# Case study: a two-helix minibinder against an RGS domain-containing protein

The target is an RGS domain-containing protein from Hexacorallia.

Target sequence: MSFSSVTLWCRRKENSSVKLLNNSNGSASEMTKPTIDEMKNWKHDFHALLSSKYGVNQFQEFLRSQYGEENLCFWLAVEDYRRLEDRESRRDMARMIYEDYVSTLSPTEISLDAKIRATVDKSMSDPDQNTFDPAQDHIYTLMYHDCFPRFIKSKHYKNLIKSS

Starting binder, 65 residues: RRRRRKKISPAELARRLATRINFFSRELRQNRGRLSGEDAGEEIREFIEYLFNFILRYLRAYLRA

Every structure and every binding outcome described here was computed, not measured in a laboratory.

## Trial 1: K7W

The starting design was the first incumbent, the design each new variant had to beat. Replacing K7 with tryptophan, K7W, was expected to leave binding about the same, so the incumbent stayed. K7 lies in the binder's N-terminal loop and had no lasting contact with the target. W7 only grazed the target's L105, probably too little contact for its large aromatic ring to matter.

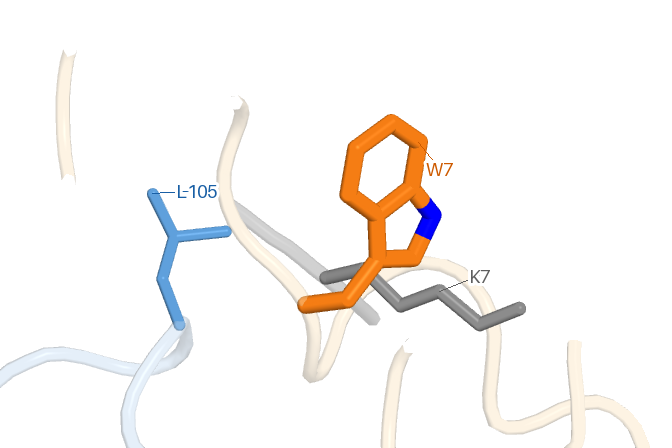
Close-up of K7W near the target's L105, with the old side chain in gray, the new one in orange and the target in blue. Here and below, any dashes link polar atoms that lie close in one sampled model; some don't hold up in repeat predictions, and the text doesn't count them.

## Trial 2: R20Y

R20Y, a single mutation in the binder's first helix, was predicted to weaken binding, and the incumbent was kept. R20 had been busy: its side chain hydrogen-bonded to the backbone of the target's M96, packed against M96 and formed salt bridges with the target's E99 and D100. The variant's modelled placement was too uncertain to read contacts from. A likely reason for the loss is that tyrosine carries no positive charge to offer the two acids.

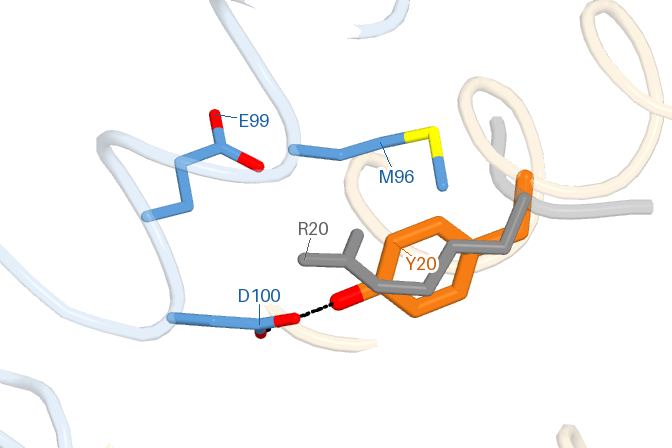
Close-up of R20Y with the target's M96, E99 and D100.

## Trial 3: R16I + E27W + Y58H

With R16I, E27W and Y58H made together, the variant is expected to be a weaker binder than the incumbent, which therefore stayed. In helix 1, R16 had packed on the target's E99, while E27 had packed on F3 and hydrogen-bonded to S89. In helix 2, Y58 had packed on P107. No reliable pose emerged for the triple variant, so its new contacts are unknown and the loss cannot be assigned to any one mutation.

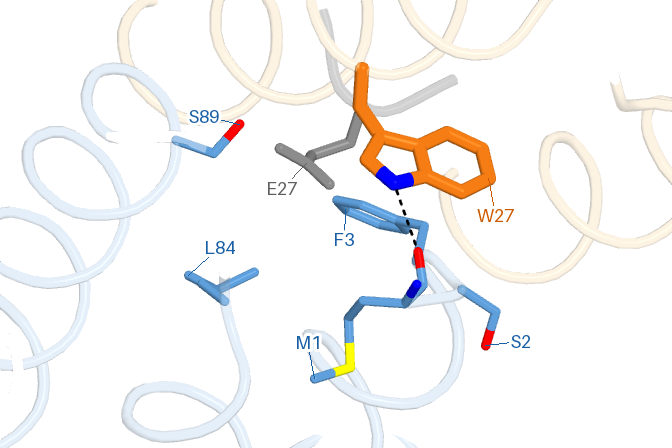
Close-up of E27W with the target's M1, S2, F3, L84 and S89.

## Trial 4: R20H + Q30Y

R20H was paired with Q30Y, also in helix 1, and predicted binding was weaker; neither mutation was carried forward. R20 had the same contacts with M96, E99 and D100 as before, whereas Q30 had only brushed the target's D86 and S89. The model again gave no dependable placement. Histidine is shorter than arginine and often uncharged, which may have cost the acidic contacts, but the part played by Q30Y is unknown.

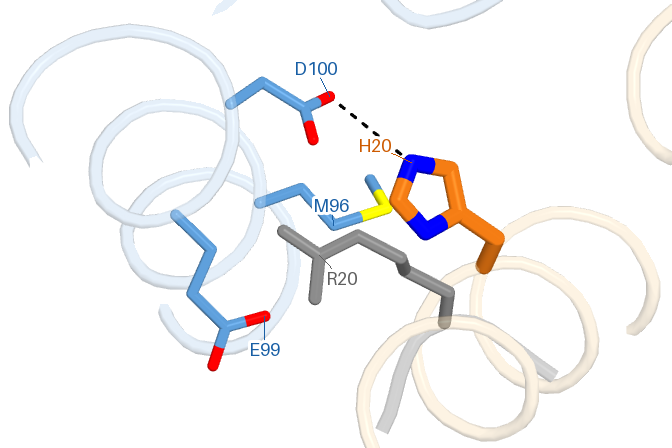
Close-up of R20H with the target's M96, E99 and D100.

## Trial 5: R20M + E43M + R57T

The combination R20M + E43M + R57T was predicted to bind about as well as the incumbent, which was retained. M20 still packed on the target's M96 but gave up the hydrogen bond and both salt bridges. In helix 2, M43 lost E43's packing on F3, and T57 lost R57's packing on T108. The binder also shifted: I8 and Y58 left L105 and P107, while R16 gained a salt bridge with E99, T19 packed on D92 and Q30 packed on D86. These gains may have offset the losses.

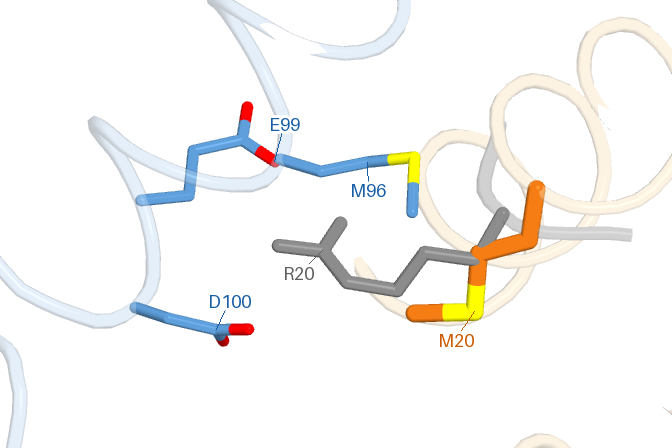
Close-up of R20M with the target's M96, E99 and D100.

## Trial 6: Q30L + R57M

Q30L in helix 1 and R57M in helix 2 were introduced together, with a predicted gain in binding, and the double mutant became the new incumbent. Where Q30 had barely met the target, L30 packed on D86. At position 57, the contact moved from T108 to P107. T19 also came to pack on D92. Methionine's flexible, uncharged side chain plausibly suits a proline surface better than arginine does, but the trial does not separate the two mutations.

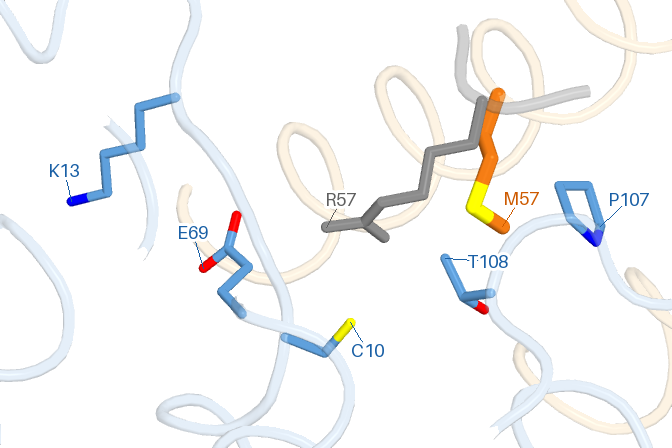
Close-up of R57M with the target's C10, K13, E69, P107 and T108.

## Trial 7: F24W

Tested alone, F24W was predicted to weaken binding, so F24 was kept. This helix 1 residue had packed on the target's F3, one aromatic ring against another; W24 scarcely reached it. The pose moved as well, costing E27 its packing on F3 while bringing Y50 onto the target's L8. The larger tryptophan may simply have been too bulky for the space phenylalanine had filled.

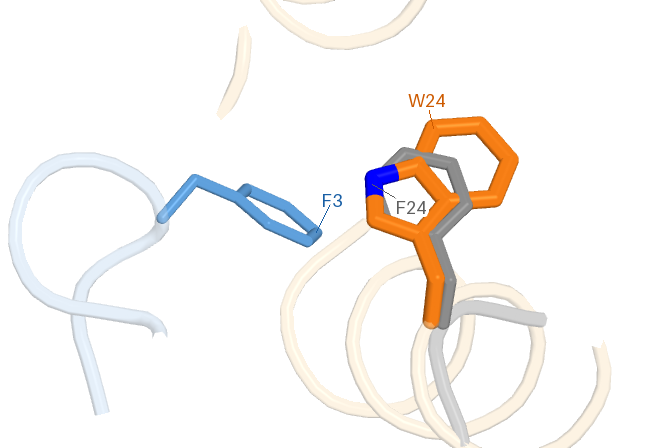
Close-up of F24W with the target's F3.

## Trial 8: F54Y

F54Y, another single mutation, is expected to be a stronger binder, and it became the incumbent. F54, in helix 2, had hardly touched the target's D100. Y54 packed on that residue and hydrogen-bonded to it. A small shift in pose also took R15 away from the target's R95, whose like charge had been close by. The added hydroxyl is the probable source of the gain, since it gives an otherwise similar aromatic ring a polar group to pair with the acid.

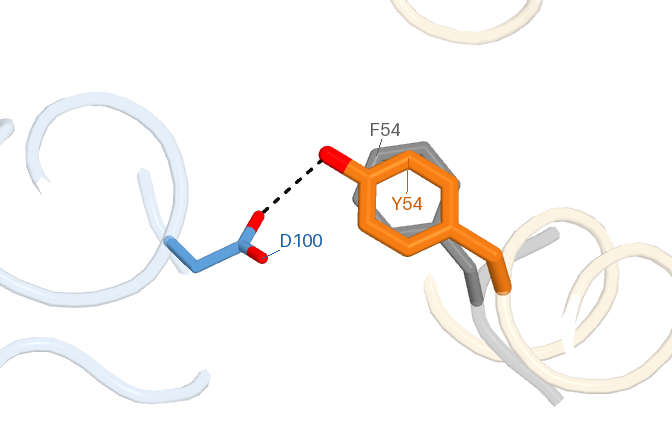
Close-up of F54Y with the target's D100.

## Trial 9: R16L + N22R + E42R

R16L and N22R in helix 1 were combined with E42R in helix 2, and together they were predicted to strengthen binding; all three were carried forward in a new incumbent. L16 kept the packing on the target's E99. N22 had merely brushed D92, while R22 formed a salt bridge with it, despite sitting near the like-charged R95. At position 42, a faint contact with K19 gave way to equally faint ones with G26 and S27. The pose shifted, and the binder's E12 no longer sat close to E99. The new salt bridge may have helped, but the mutations were not tested apart.

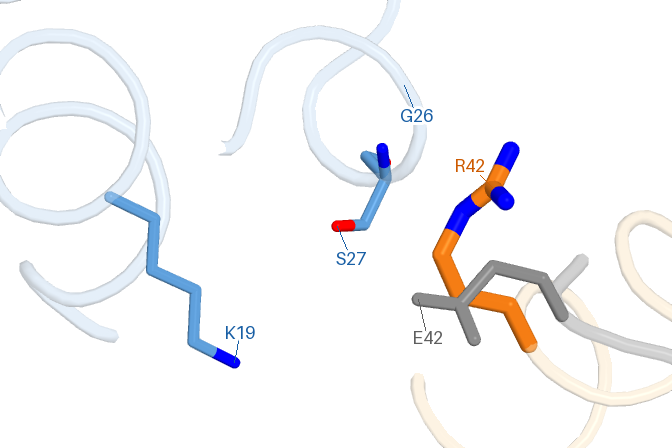
Close-up of E42R with the target's K19, G26 and S27.

## Trial 10: R4Q

R4Q left predicted binding about the same, and the incumbent stayed. R4, in the N-terminal loop, had made only a marginal contact with the target's T104, and Q4 made no lasting one. With so little contact at stake, a small effect is unsurprising.

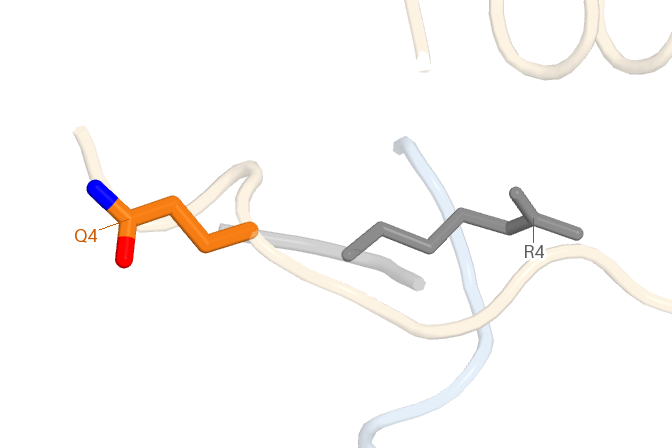
Close-up of R4Q, with the old binder laid onto the new pose and no target residue near enough to be drawn.

## Trial 11: L28I + R32A + Y62W

L28I, R32A and Y62W, taken together, were expected to bind about as well as the incumbent, which was not replaced. I28 packed on the target's F3 just as L28 had, a reasonable result for two greasy side chains of equal size. Positions 32 and 62 lacked steady target contacts before and after. A shift in pose brought I8 onto L105, with no evident benefit.

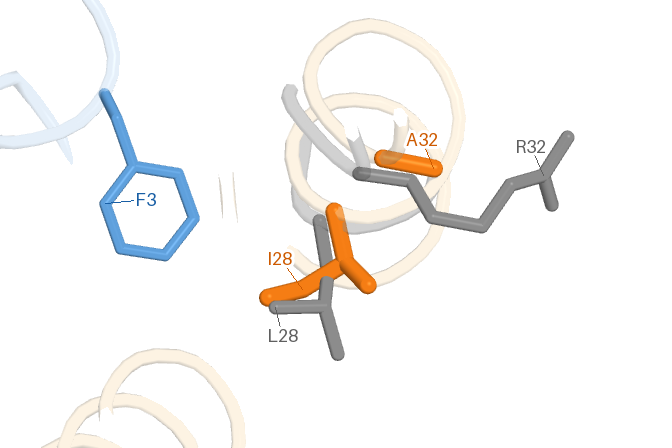
Close-up of L28I and R32A with the target's F3.

## Trial 12: R3F + R20K + E49Y

For R3F + R20K + E49Y, the outcome was a large predicted loss, and the incumbent stood. K20 still packed on the target's M96 and kept a salt bridge with D100, but lost the hydrogen bond to the M96 backbone and the salt bridge with E99. Position 3 touched nothing steadily in either version, while Y49 gained packing on V18 and L21. Lysine's single amine may serve this crowded site less well than arginine's broader charged group, though the other two mutations could have contributed.

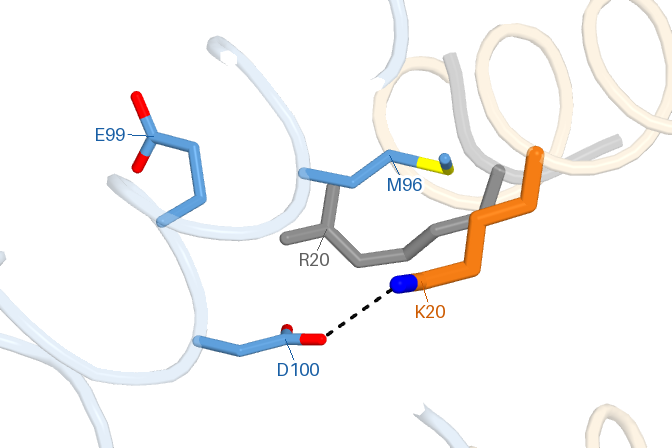
Close-up of R20K with the target's M96, E99 and D100.

## Trial 13: R15W + R26M

R15W and R26M, both in helix 1, were predicted to make binding far weaker, and neither was kept. W15 gained packing on the target's D92 and R95. R26, however, had packed on E88 and S89 and formed a salt bridge with D92, and M26 kept none of this. In the shifted pose, R20 also lost its hydrogen bond to M96 and its salt bridge with E99, although L16 reached M96 and R22 moved away from R95. Loss of positive charge facing the acidic surface is a plausible cause, but the pair was not separated.

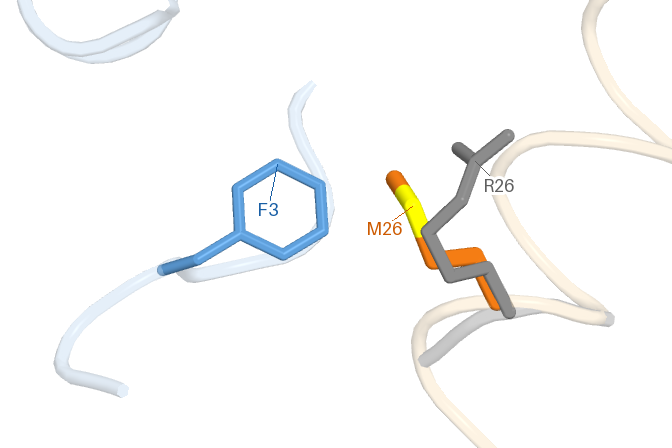
Close-up of R26M with the target's F3, the old binder laid onto the new pose.

## Trial 14: R4I + T19K + E43R

R4I, T19K and E43R were tried at once, and predicted binding was far weaker, leaving the incumbent in place. R4 had scarcely met the target's T104. T19 had packed on D92 and M96, and E43 on F3. The variant's pose could not be placed with confidence, so the contacts do not explain the loss or show which mutation mattered most.

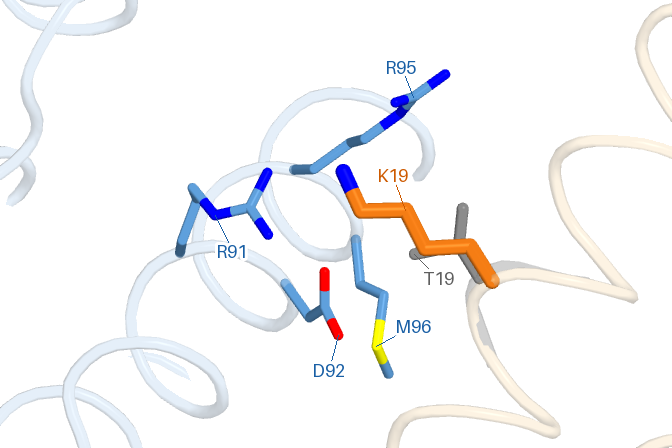
Close-up of T19K with the target's R91, D92, R95 and M96, the variant laid onto the earlier design's pose.

## Trial 15: R34A + Y50D

R34A in helix 1 and Y50D in helix 2 together brought a large predicted loss; the incumbent was kept. A34 no longer packed on the target's M1, and D50 lost Y50's light contacts with W9 and D100. The pose shifted: R20 lost its bonds to M96 and E99, R22 moved away from R95, and I8 reached L105. Placing a negative charge near the target's D100 may have pushed the surfaces apart, though R34A could also have contributed.

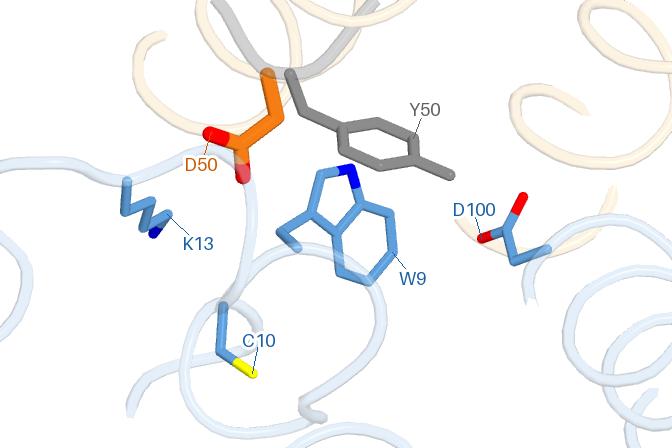
Close-up of Y50D with the target's W9, C10, K13 and D100.

## Trial 16: G41A + A61I

G41A + A61I, both in helix 2, were predicted to make no real difference, and the incumbent stayed. Position 41 had no steady contact in either version. I61 packed on the target's P107, which A61 had only grazed. Y58 and M57 already covered that proline, so the extra contact may have been redundant.

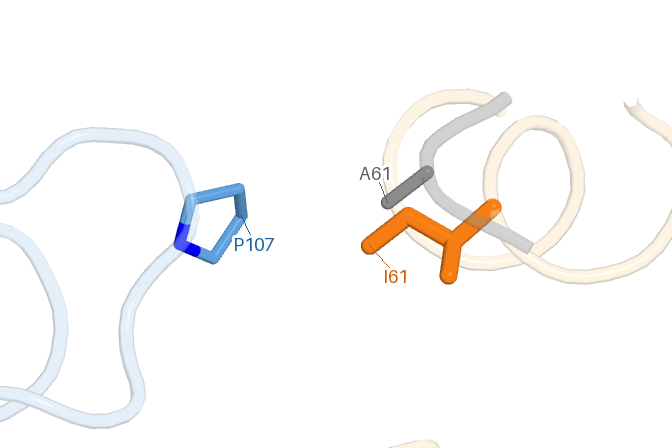
Close-up of A61I with the target's P107, the old binder laid onto the new pose.

## Trial 17: E27Q + L28I + R34N

The helix 1 set E27Q + L28I + R34N is expected to bind about as well as the incumbent, which remained in place. Q27 kept the hydrogen bond to the target's S89 but not the packing on F3. I28 also lost F3, and N34 lost M1. The contacts do not explain why these losses cost so little.

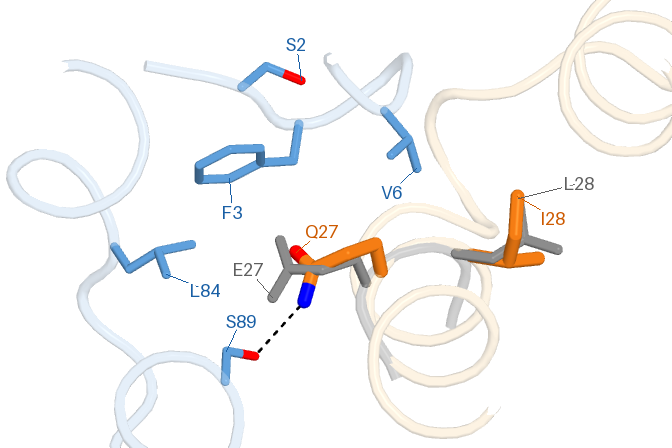
Close-up of E27Q and L28I with the target's S2, F3, V6, L84 and S89.

## Trial 18: R20N

R20N, made alone, was predicted to weaken binding greatly, so R20 was retained. The arginine's contacts with M96, E99 and D100 were those seen in the starting design, and no trustworthy pose was found for N20. Asparagine is short and uncharged, so it probably could not replace the arginine's reach or its salt bridges.

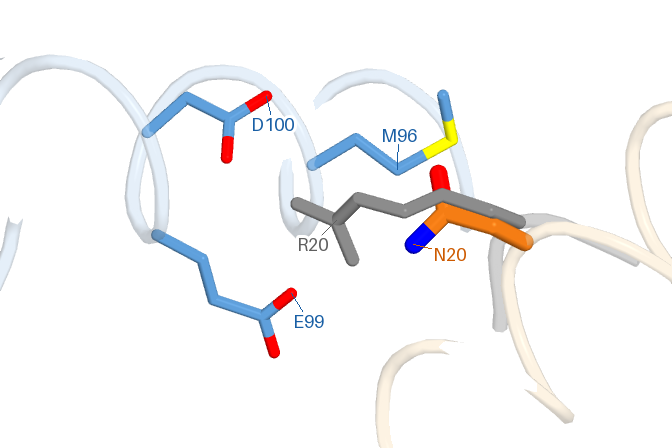
Close-up of R20N with the target's M96, E99 and D100, the variant laid onto the earlier design's pose.

## Trial 19: E27Q

E27Q on its own left predicted binding about the same, and the incumbent was not replaced. Q27 kept both the packing on the target's F3 and the hydrogen bond to S89. The negative charge at this position therefore seems to matter little.

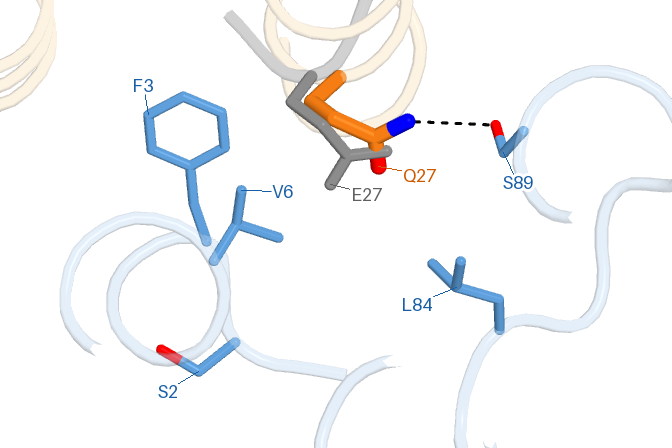
Close-up of E27Q with the target's S2, F3, V6, L84 and S89.

## The final design

The best design overall was the incumbent from trial 9, carrying R16L, N22R, Q30L, E42R, F54Y and R57M. It is expected to be a far stronger binder than the starting design.

Final binder: RRRRRKKISPAELARLLATRIRFFSRELRLNRGRLSGEDAGREIREFIEYLFNYILMYLRAYLRA

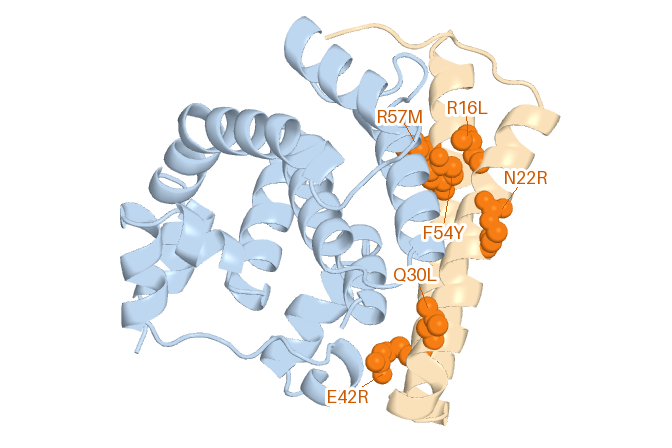
The whole final complex, with the target in pale blue, the binder in pale orange and the side chains that differ from the start shown as orange spheres.

## What this target wants from a binder

The predictions favor a positively charged first helix facing the target's acidic D92, E99 and D100. Arginine at position 20 is the best-supported choice: tyrosine and asparagine each did worse alone, and histidine and lysine did worse in combinations. Methionine held level in one early combination, so the charge may not be indispensable in every setting. Arginines at 22 and 26 also look useful, but both were tested only alongside other mutations.

The target's F3 favors aromatic or greasy partners. Phenylalanine at 24 suits it better than tryptophan, while leucine and isoleucine at 28 appear interchangeable. Position 27 tolerates glutamate or glutamine. F23, which packs on L84, S89, D92, M93 and M96, was never varied, so its importance is inferred from contacts alone.

On the second helix, tyrosine at 54 is favored for its contact with D100. Methionine at 57, facing P107, came with a gain, but only together with leucine at 30. What to avoid is clearest at position 20, where short or uncharged polar replacements fared badly. An acid at 50, near D100, is also best avoided, though that warning rests on a paired test. Loop positions 4 and 7 offered little when changed singly.